The target is 5-carboxymethyl-2-hydroxymuconate Delta-isomerase, a bacterial enzyme. Its site comprises the end of a helix, a strand and nearby loops, and mixes hydrophobic side chains, exposed glycines and charges of both signs.

Target sequence: MPQIAIEYSANLEGAFDPAALASALHATAAEAIGVELESCKTRLVPVERWVIGDGGPRHAMLHVDFRILSGRDQAAKTRLGEGLLARAAEALKGAEGRFDLQVTVEVHDLDRANYHKISLARAG

The starting design, a minibinder of 82 residues, meets this site with helices 1 and 3: SMNSSELVDATEDFMGVMEAGDRSPETRAGLRALAAAIKAELRRVKRELRRNGGAEAAKLRRKIRILEINLSDVVDMLDEFP

The predicted pose of the binder on its target:
């Protein structure tokens, strides 16, 4: 059920491995809040046009929007958010010093009444 | 008997039930049954881990960590009953 988006400014293309980051975030969630790896779904979104502050070309960003079903306490969500941020910082080590880089994470509850899912299995 | 995925789904379902304020004896009984089922699955997976190495052992260790977190969540929910 975790719904995840990793949005990053396109100038970061080639400076990190987005798929590897997504895998690390999934493992972090499994260990922090006990979700199955297979339930984690990440969209990788290079942002082609962005403006940060005064719009200088050295600005870069990566943002993780991490949505989970409601019902976990704040301590669990804080541990998750801190773990996700640590993984994103590790993934961007190769970009360190090359950009004015900002990395951010949000953890949100999904409204259970308005979250709908179906799994359509391949014919076996 | 419930597999690990079903136990995780059940734990999340009870989180929603508890969030809605349900503290009925029926909910307490359901949580106790779920705790017992998670403990039984943990014993089963730990036995399987002893028989495996390599990549399979890594998958089984991850399953154990997931089940342990879910058990802790169920125990925390049970602590909210008088």
């Amino acid at each position: 059920m975790p719904q995840i988006a990793i949005e990053y400014s396109a100038n970061l293309e080639g400076a990190f491995d987005p798929a590897a980051l997504a895998s690390a975030l999934h493992a972090t969630a499994a260990e922090a809040i006990g979700v199955e790896l297979e339930s984690c779904k990440t969209r990788l979104v290079p942002v082609e046009r962005w403006v940060i502050g005064d719009g200088g070309p050295r600005h870069a960003m990566l943002h993780v929007d991490f949505r989970i079903l409601s019902g976990r306490d704040q301590a669990a969500k804080t541990r998750l958010g801190e773990g996700l941020l640590a993984r994103a910082a590790e993934a961007l080590k190769g970009a360190e010093g090359r950009f004015d880089l900002q990395v951010t994470v949000e953890v949100h509850d999904l409204d259970r009444a308005n979250y709908h899912k179906i799994s359509l299995a391949r014919a076996g | 008997s419930m597999n690990s995925s079903e136990l995780v789904d059940a734990t999340e379902d009870f989180m929603g039930v508890m969030e809605a304020g349900d503290r009925s004896p029926e909910t307490r009984a359901g949580l106790r049954a779920l705790a017992a089922a998670i403990k039984a699955e943990l014993r089963r997976v730990k036995r399987e881990l002893r028989r495996n190495g390599g990549a399979e052992a890594a998958k089984l260790r991850r399953k154990i960590r997931i089940l342990e977190i879910n058990l802790s969540d169920v125990v925390d929910m049970l602590d909210e009953f008088p």

Every structure here is a computer model, and every outcome is a prediction drawn from such models, not a measurement. Each variant is compared with the reference, the best design so far.

## Position 66

What does I66R do in binder helix 3? Predicted binding is far weaker. I66 rests against target A30 and G34, whereas the variant finds no reliable placement. This small, nonpolar patch probably accommodates a long, charged side chain poorly.

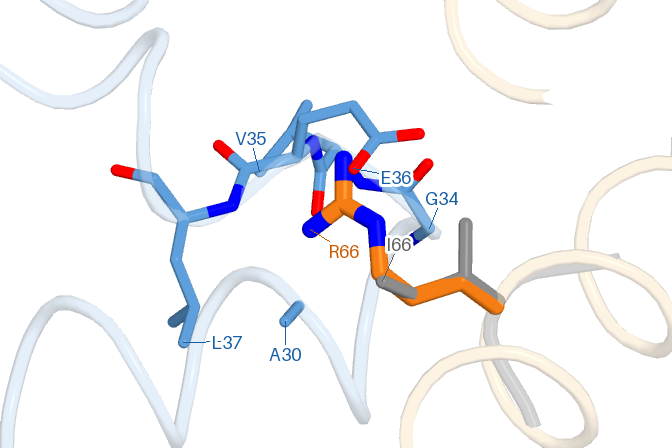
I66R laid onto the earlier pose near target A30 and G34, with the old side chain gray, the new one orange and target residues blue. Here and below, any dashes link polar atoms that lie close in one sampled model; the text follows the consensus of the predictions, so the two can differ.

## Position 12

How does E12P fare in helix 1? It is expected to reduce affinity sharply. E12 forms a salt bridge with target R72 and a backbone hydrogen bond to target R112; with proline, the binding arrangement becomes uncertain. Proline removes the charge and tends to distort helices, and either could be responsible.

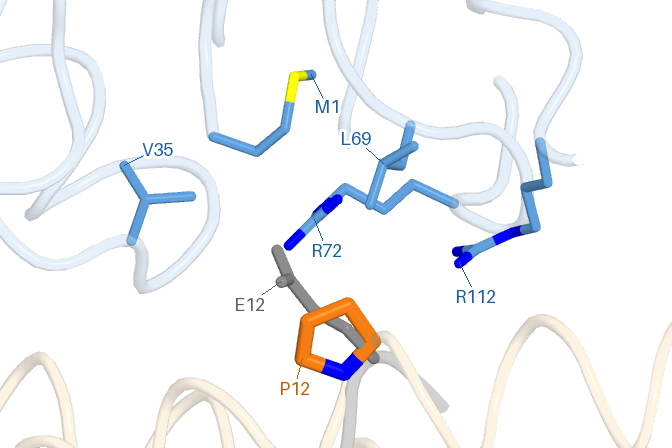
E12P near target L69, R72 and R112.

## Position 16

What follows from G16Q, a turn further along helix 1? Predicted binding is much weaker. G16 only grazes target R112, yet the glutamine variant has no dependable pose. Glycine may allow a close approach that a side chain disturbs.

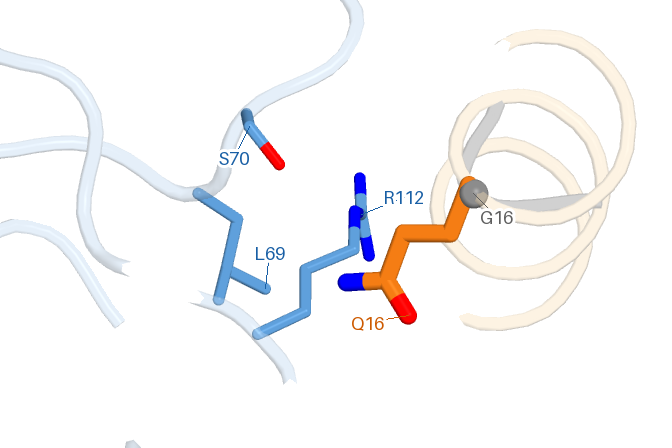
G16Q laid onto the earlier pose near target S70 and R112.

## Positions 4 and 9

What do S4V and D9E do together in helix 1? The pair is expected to enhance affinity and becomes the reference. Position 4 still just brushes target E36, and position 9 has no lasting contact before or after. Binder S5 gains a hydrogen bond to target E36, which may help, but neither swap can be credited alone.

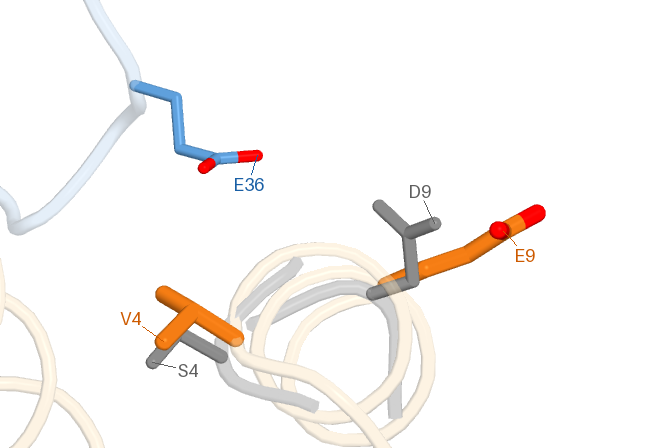
S4V and D9E, with target E36.

## Lysine at 16

What happens with G16K? Predicted binding is again far weaker. Glycine's light touch on target R112 gives way to a complex that cannot be modelled with confidence. Lysine may both crowd the arginine and repel it.

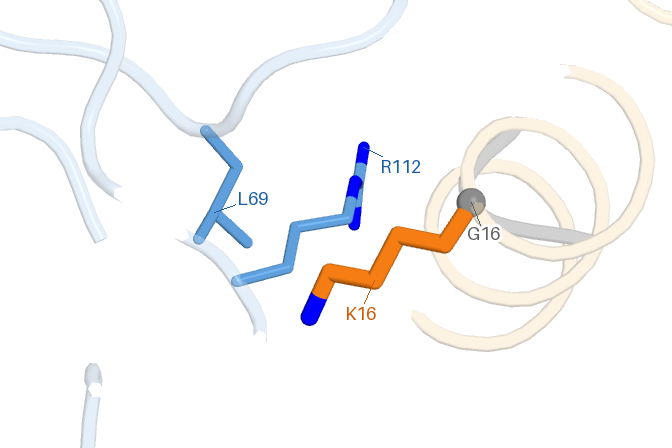
G16K laid onto the earlier pose near target L69 and R112.

## Position 19

How does E19W affect helix 1's contacts? The swap is expected to reduce affinity greatly. Tryptophan lies against target S70 and G71 but loses glutamate's hydrogen bond to S70, and binder D76 ends up near the like-charged target D73. Added bulk seems a poor substitute for the polar contact.

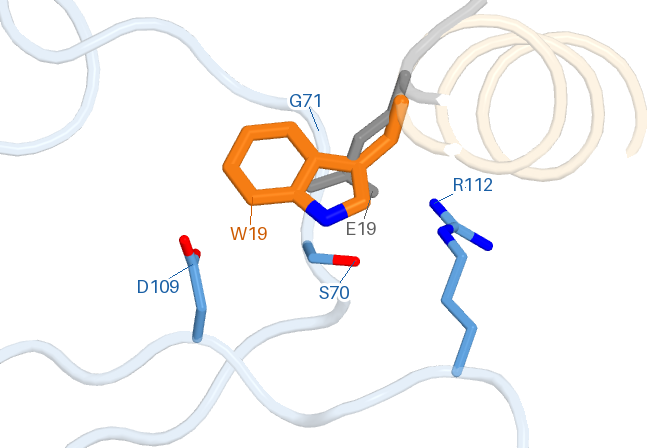
E19W near target S70, G71 and R112.

## Position 79

What comes of D79K in helix 3? Predicted binding is stronger, and this variant is the new reference. Neither side chain holds a contact with the target, and binder R65 even loses its packing on target E31. The contacts do not explain the gain.

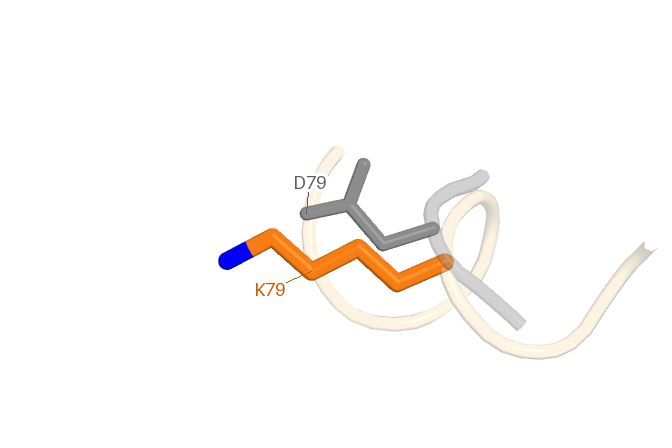
D79K, with no target residue close enough to be drawn.

## Position 62

What does the charge reversal R62D do in helix 3? It is expected to reduce affinity severely. R62 leans on target L37, while aspartate makes no sustained contact, and binder I66 slips off target A30. A short acid may be unwelcome near the target's acidic E31 and E36.

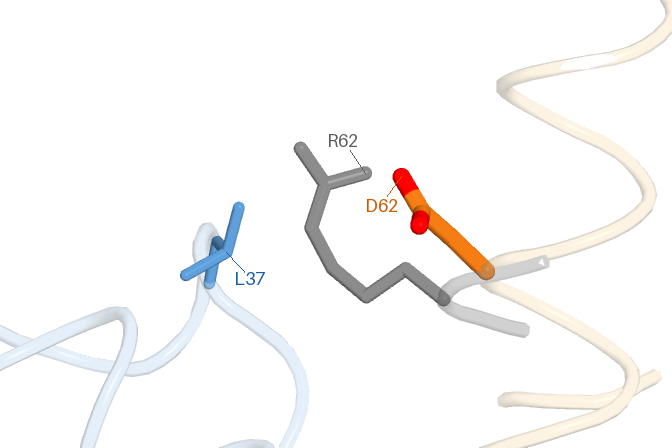
R62D near target L37.

## Positions 12 and 65

How do E12D and R65D fare together? Predicted binding is far weaker. D12 keeps the interactions with target R72 and R112 and adds a salt bridge to R112. D65 gives up arginine's slight contact with target E31, and binder I66 loses target A30. Repulsion between D65 and E31 is plausible, but the two swaps cannot be separated.

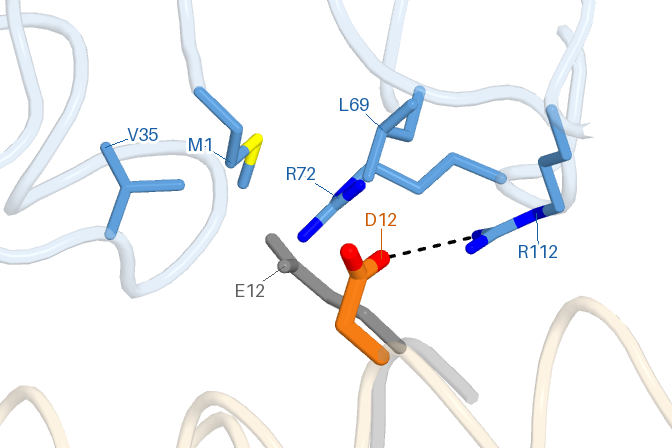
E12D near target R72 and R112.

## Tyrosine at 16

What about G16Y? It is expected to reduce affinity. Tyrosine packs against target R112, which glycine hardly reaches, but binder E19 loses its salt bridge to that arginine. The ring may disturb a more useful pairing. It costs less than glutamine or lysine, so size alone cannot explain this position.

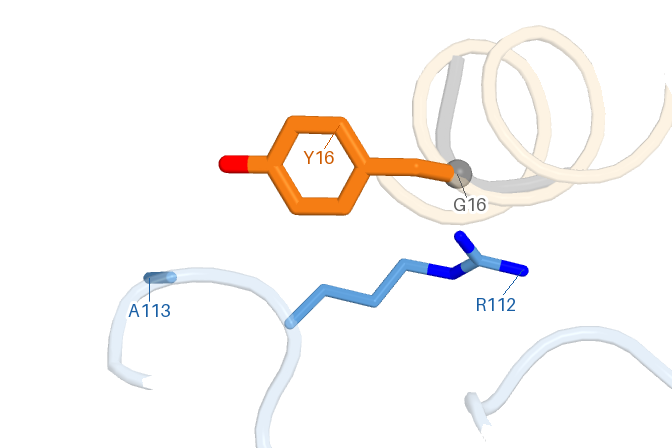
G16Y near target R112 and A113.

## Methionine at 62

What does R62M change? Predicted binding is about the same, and the reference stays. Methionine rests on target E31 instead of L37. Neither the positive charge nor the L37 contact appears essential, which suggests that aspartate's trouble is its negative charge or short reach.

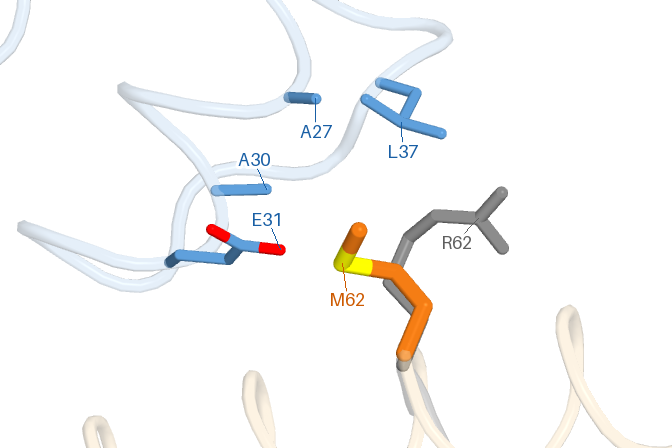
R62M near target E31 and L37.

## Lysine at 4

What is the effect of V4K? It is expected to leave affinity essentially unchanged and is not kept. Lysine turns valine's faint contact with target E36 into a salt bridge. Binder S5 gains a backbone hydrogen bond to E36, binder V8 packs on it, and binder R65 regains target E31. Exposed contacts may add little because water competes for them.

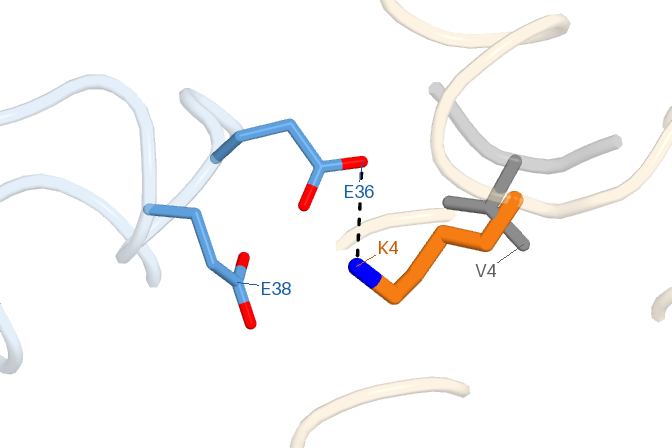
V4K near target E36 and E38.

## Positions 16 and 69

What results from G16D with I69V? Predicted binding is weaker. D16 presses on target R112, which glycine only skims. In helix 3, the shorter V69 keeps target I33 and G34 but loses E31. Binder R65 picks up E31, while binder M15 loses target G71. Either swap could account for the decline.

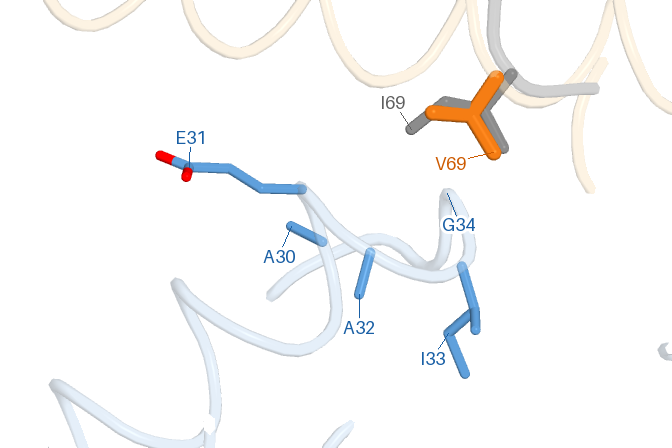
I69V near target E31, I33 and G34.

## Position 15

How does M15F fare in helix 1? It is expected to enhance affinity and becomes the reference. Like methionine, phenylalanine covers target G71 and R72, and binder E12 gains a salt bridge to target R112. A flat, rigid ring may fit better over the glycine backbone and the arginine's hydrocarbon stem.

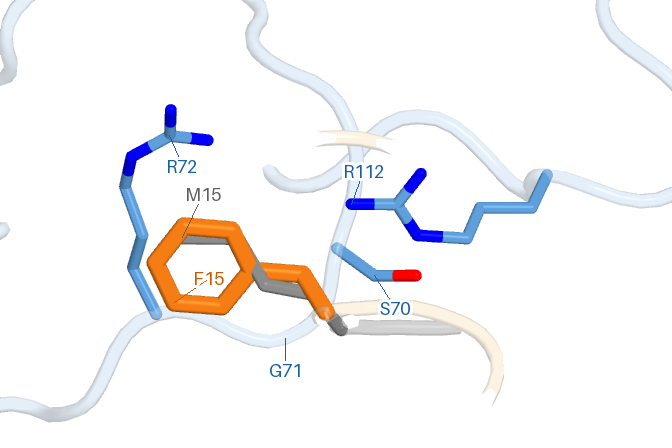
M15F near target G71, R72 and R112.

## Positions 62 and 66

What happens when R62M accompanies I66D? Predicted binding is much weaker. No trustworthy pose replaces the one in which R62 meets target L37 and I66 meets target A30 and G34. Since R62M alone is neutral in the previous reference, I66D is the likelier cause, with the nonpolar patch again suiting a charge poorly.

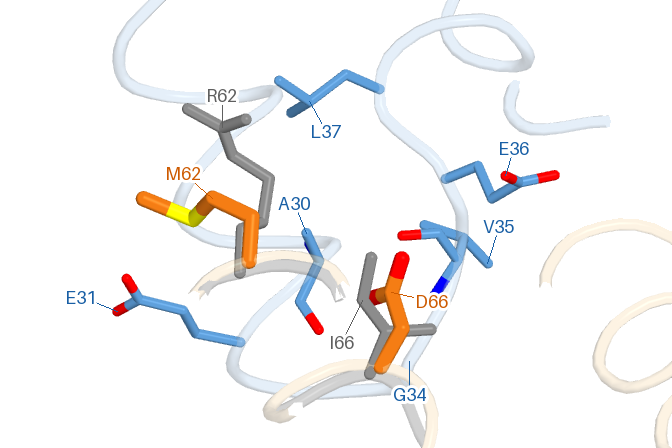
I66D and R62M laid onto the earlier pose near target A30, G34 and L37.

## Tryptophan at 15

What does F15W do? It is expected to reduce affinity. Both rings lie on target G71 and R72, so the contacts offer no clear reason. The larger indole may simply fit less well.

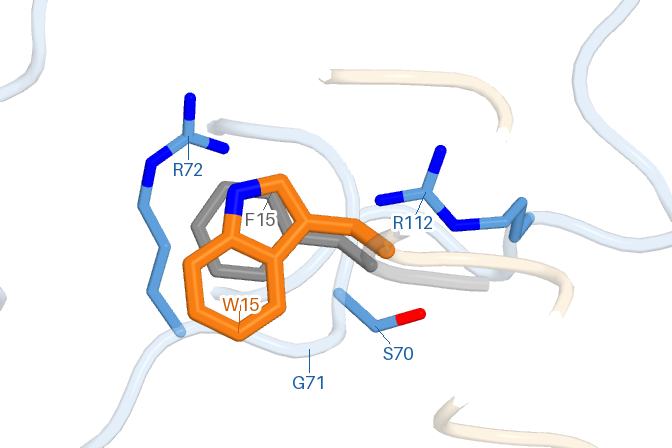
F15W near target G71 and R72.

## Positions 5 and 19

How do S5A and E19H fare as a pair? Predicted binding is far weaker. Alanine cannot keep serine's hydrogen bond to target E36. Histidine touches target G71 but loses glutamate's hydrogen bond and packing with target S70 and its salt bridge to target R112. The result echoes E19W, though S5A may share the cost.

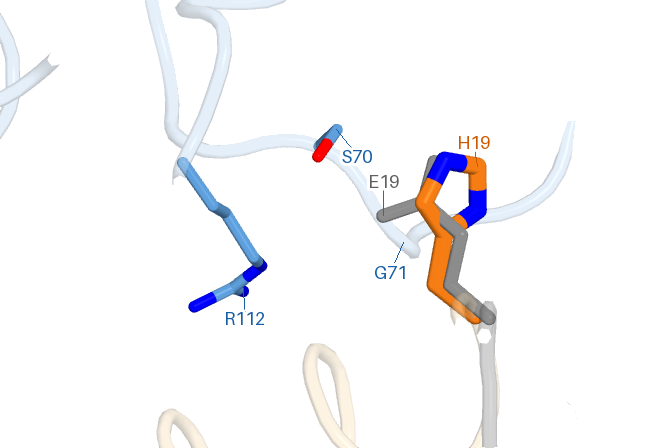
E19H near target S70, G71 and R112.

## Phenylalanine at 65

What follows from R65F in helix 3? The swap is expected to reduce affinity. Phenylalanine packs on target E31, which arginine scarcely touches in the reference. Even a loosely placed positive charge may suit this acidic neighbor better than a ring does.

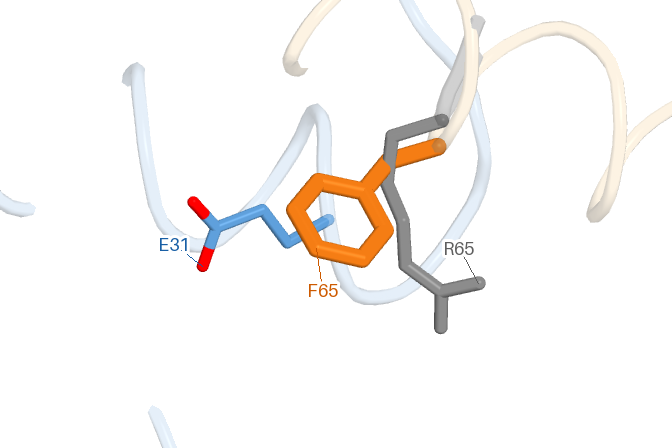
R65F near target E31.

## The final design

The best design carries S4V, D9E, D79K and M15F. Its predicted binding is far stronger than that of the start, and its interface is modelled with confidence.

Final sequence: SMNVSELVEATEDFFGVMEAGDRSPETRAGLRALAAAIKAELRRVKRELRRNGGAEAAKLRRKIRILEINLSDVVDMLKEFP

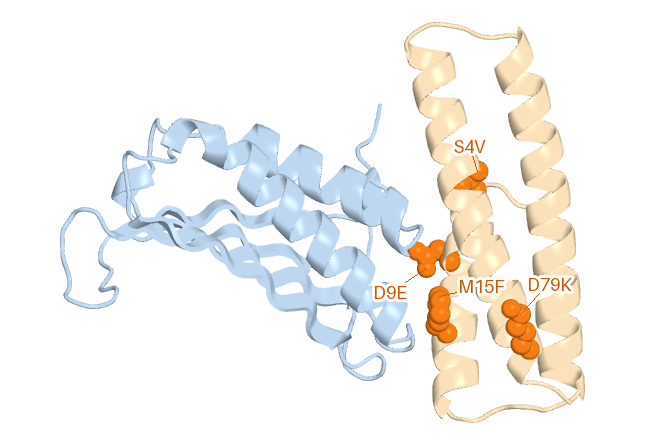
The whole final complex, with the target pale blue, the binder pale orange and side chains that differ from the start as orange spheres.

## What the target wants

On binder helix 1, the predictions favor glutamate at 12 and 19, engaging target R72, R112 and S70. Between them they favor phenylalanine at 15, over methionine or tryptophan, and glycine at 16. Binder S5 and V8 meet target E36, where an extra salt bridge brings no predicted gain.

On helix 3, they favor hydrophobic I66 and I69 against the target stretch from A30 to G34. Binder N70 hydrogen-bonds to the backbone of G34, though it is never varied. Position 62 accepts arginine or methionine, and position 65 does better with arginine than phenylalanine. Lysine is favored over aspartate at 79, away from the contacts.

The predictions argue against proline at 12, side chains at 16, aromatic rings at 19, charges at 66, and acids at 62 and possibly 65.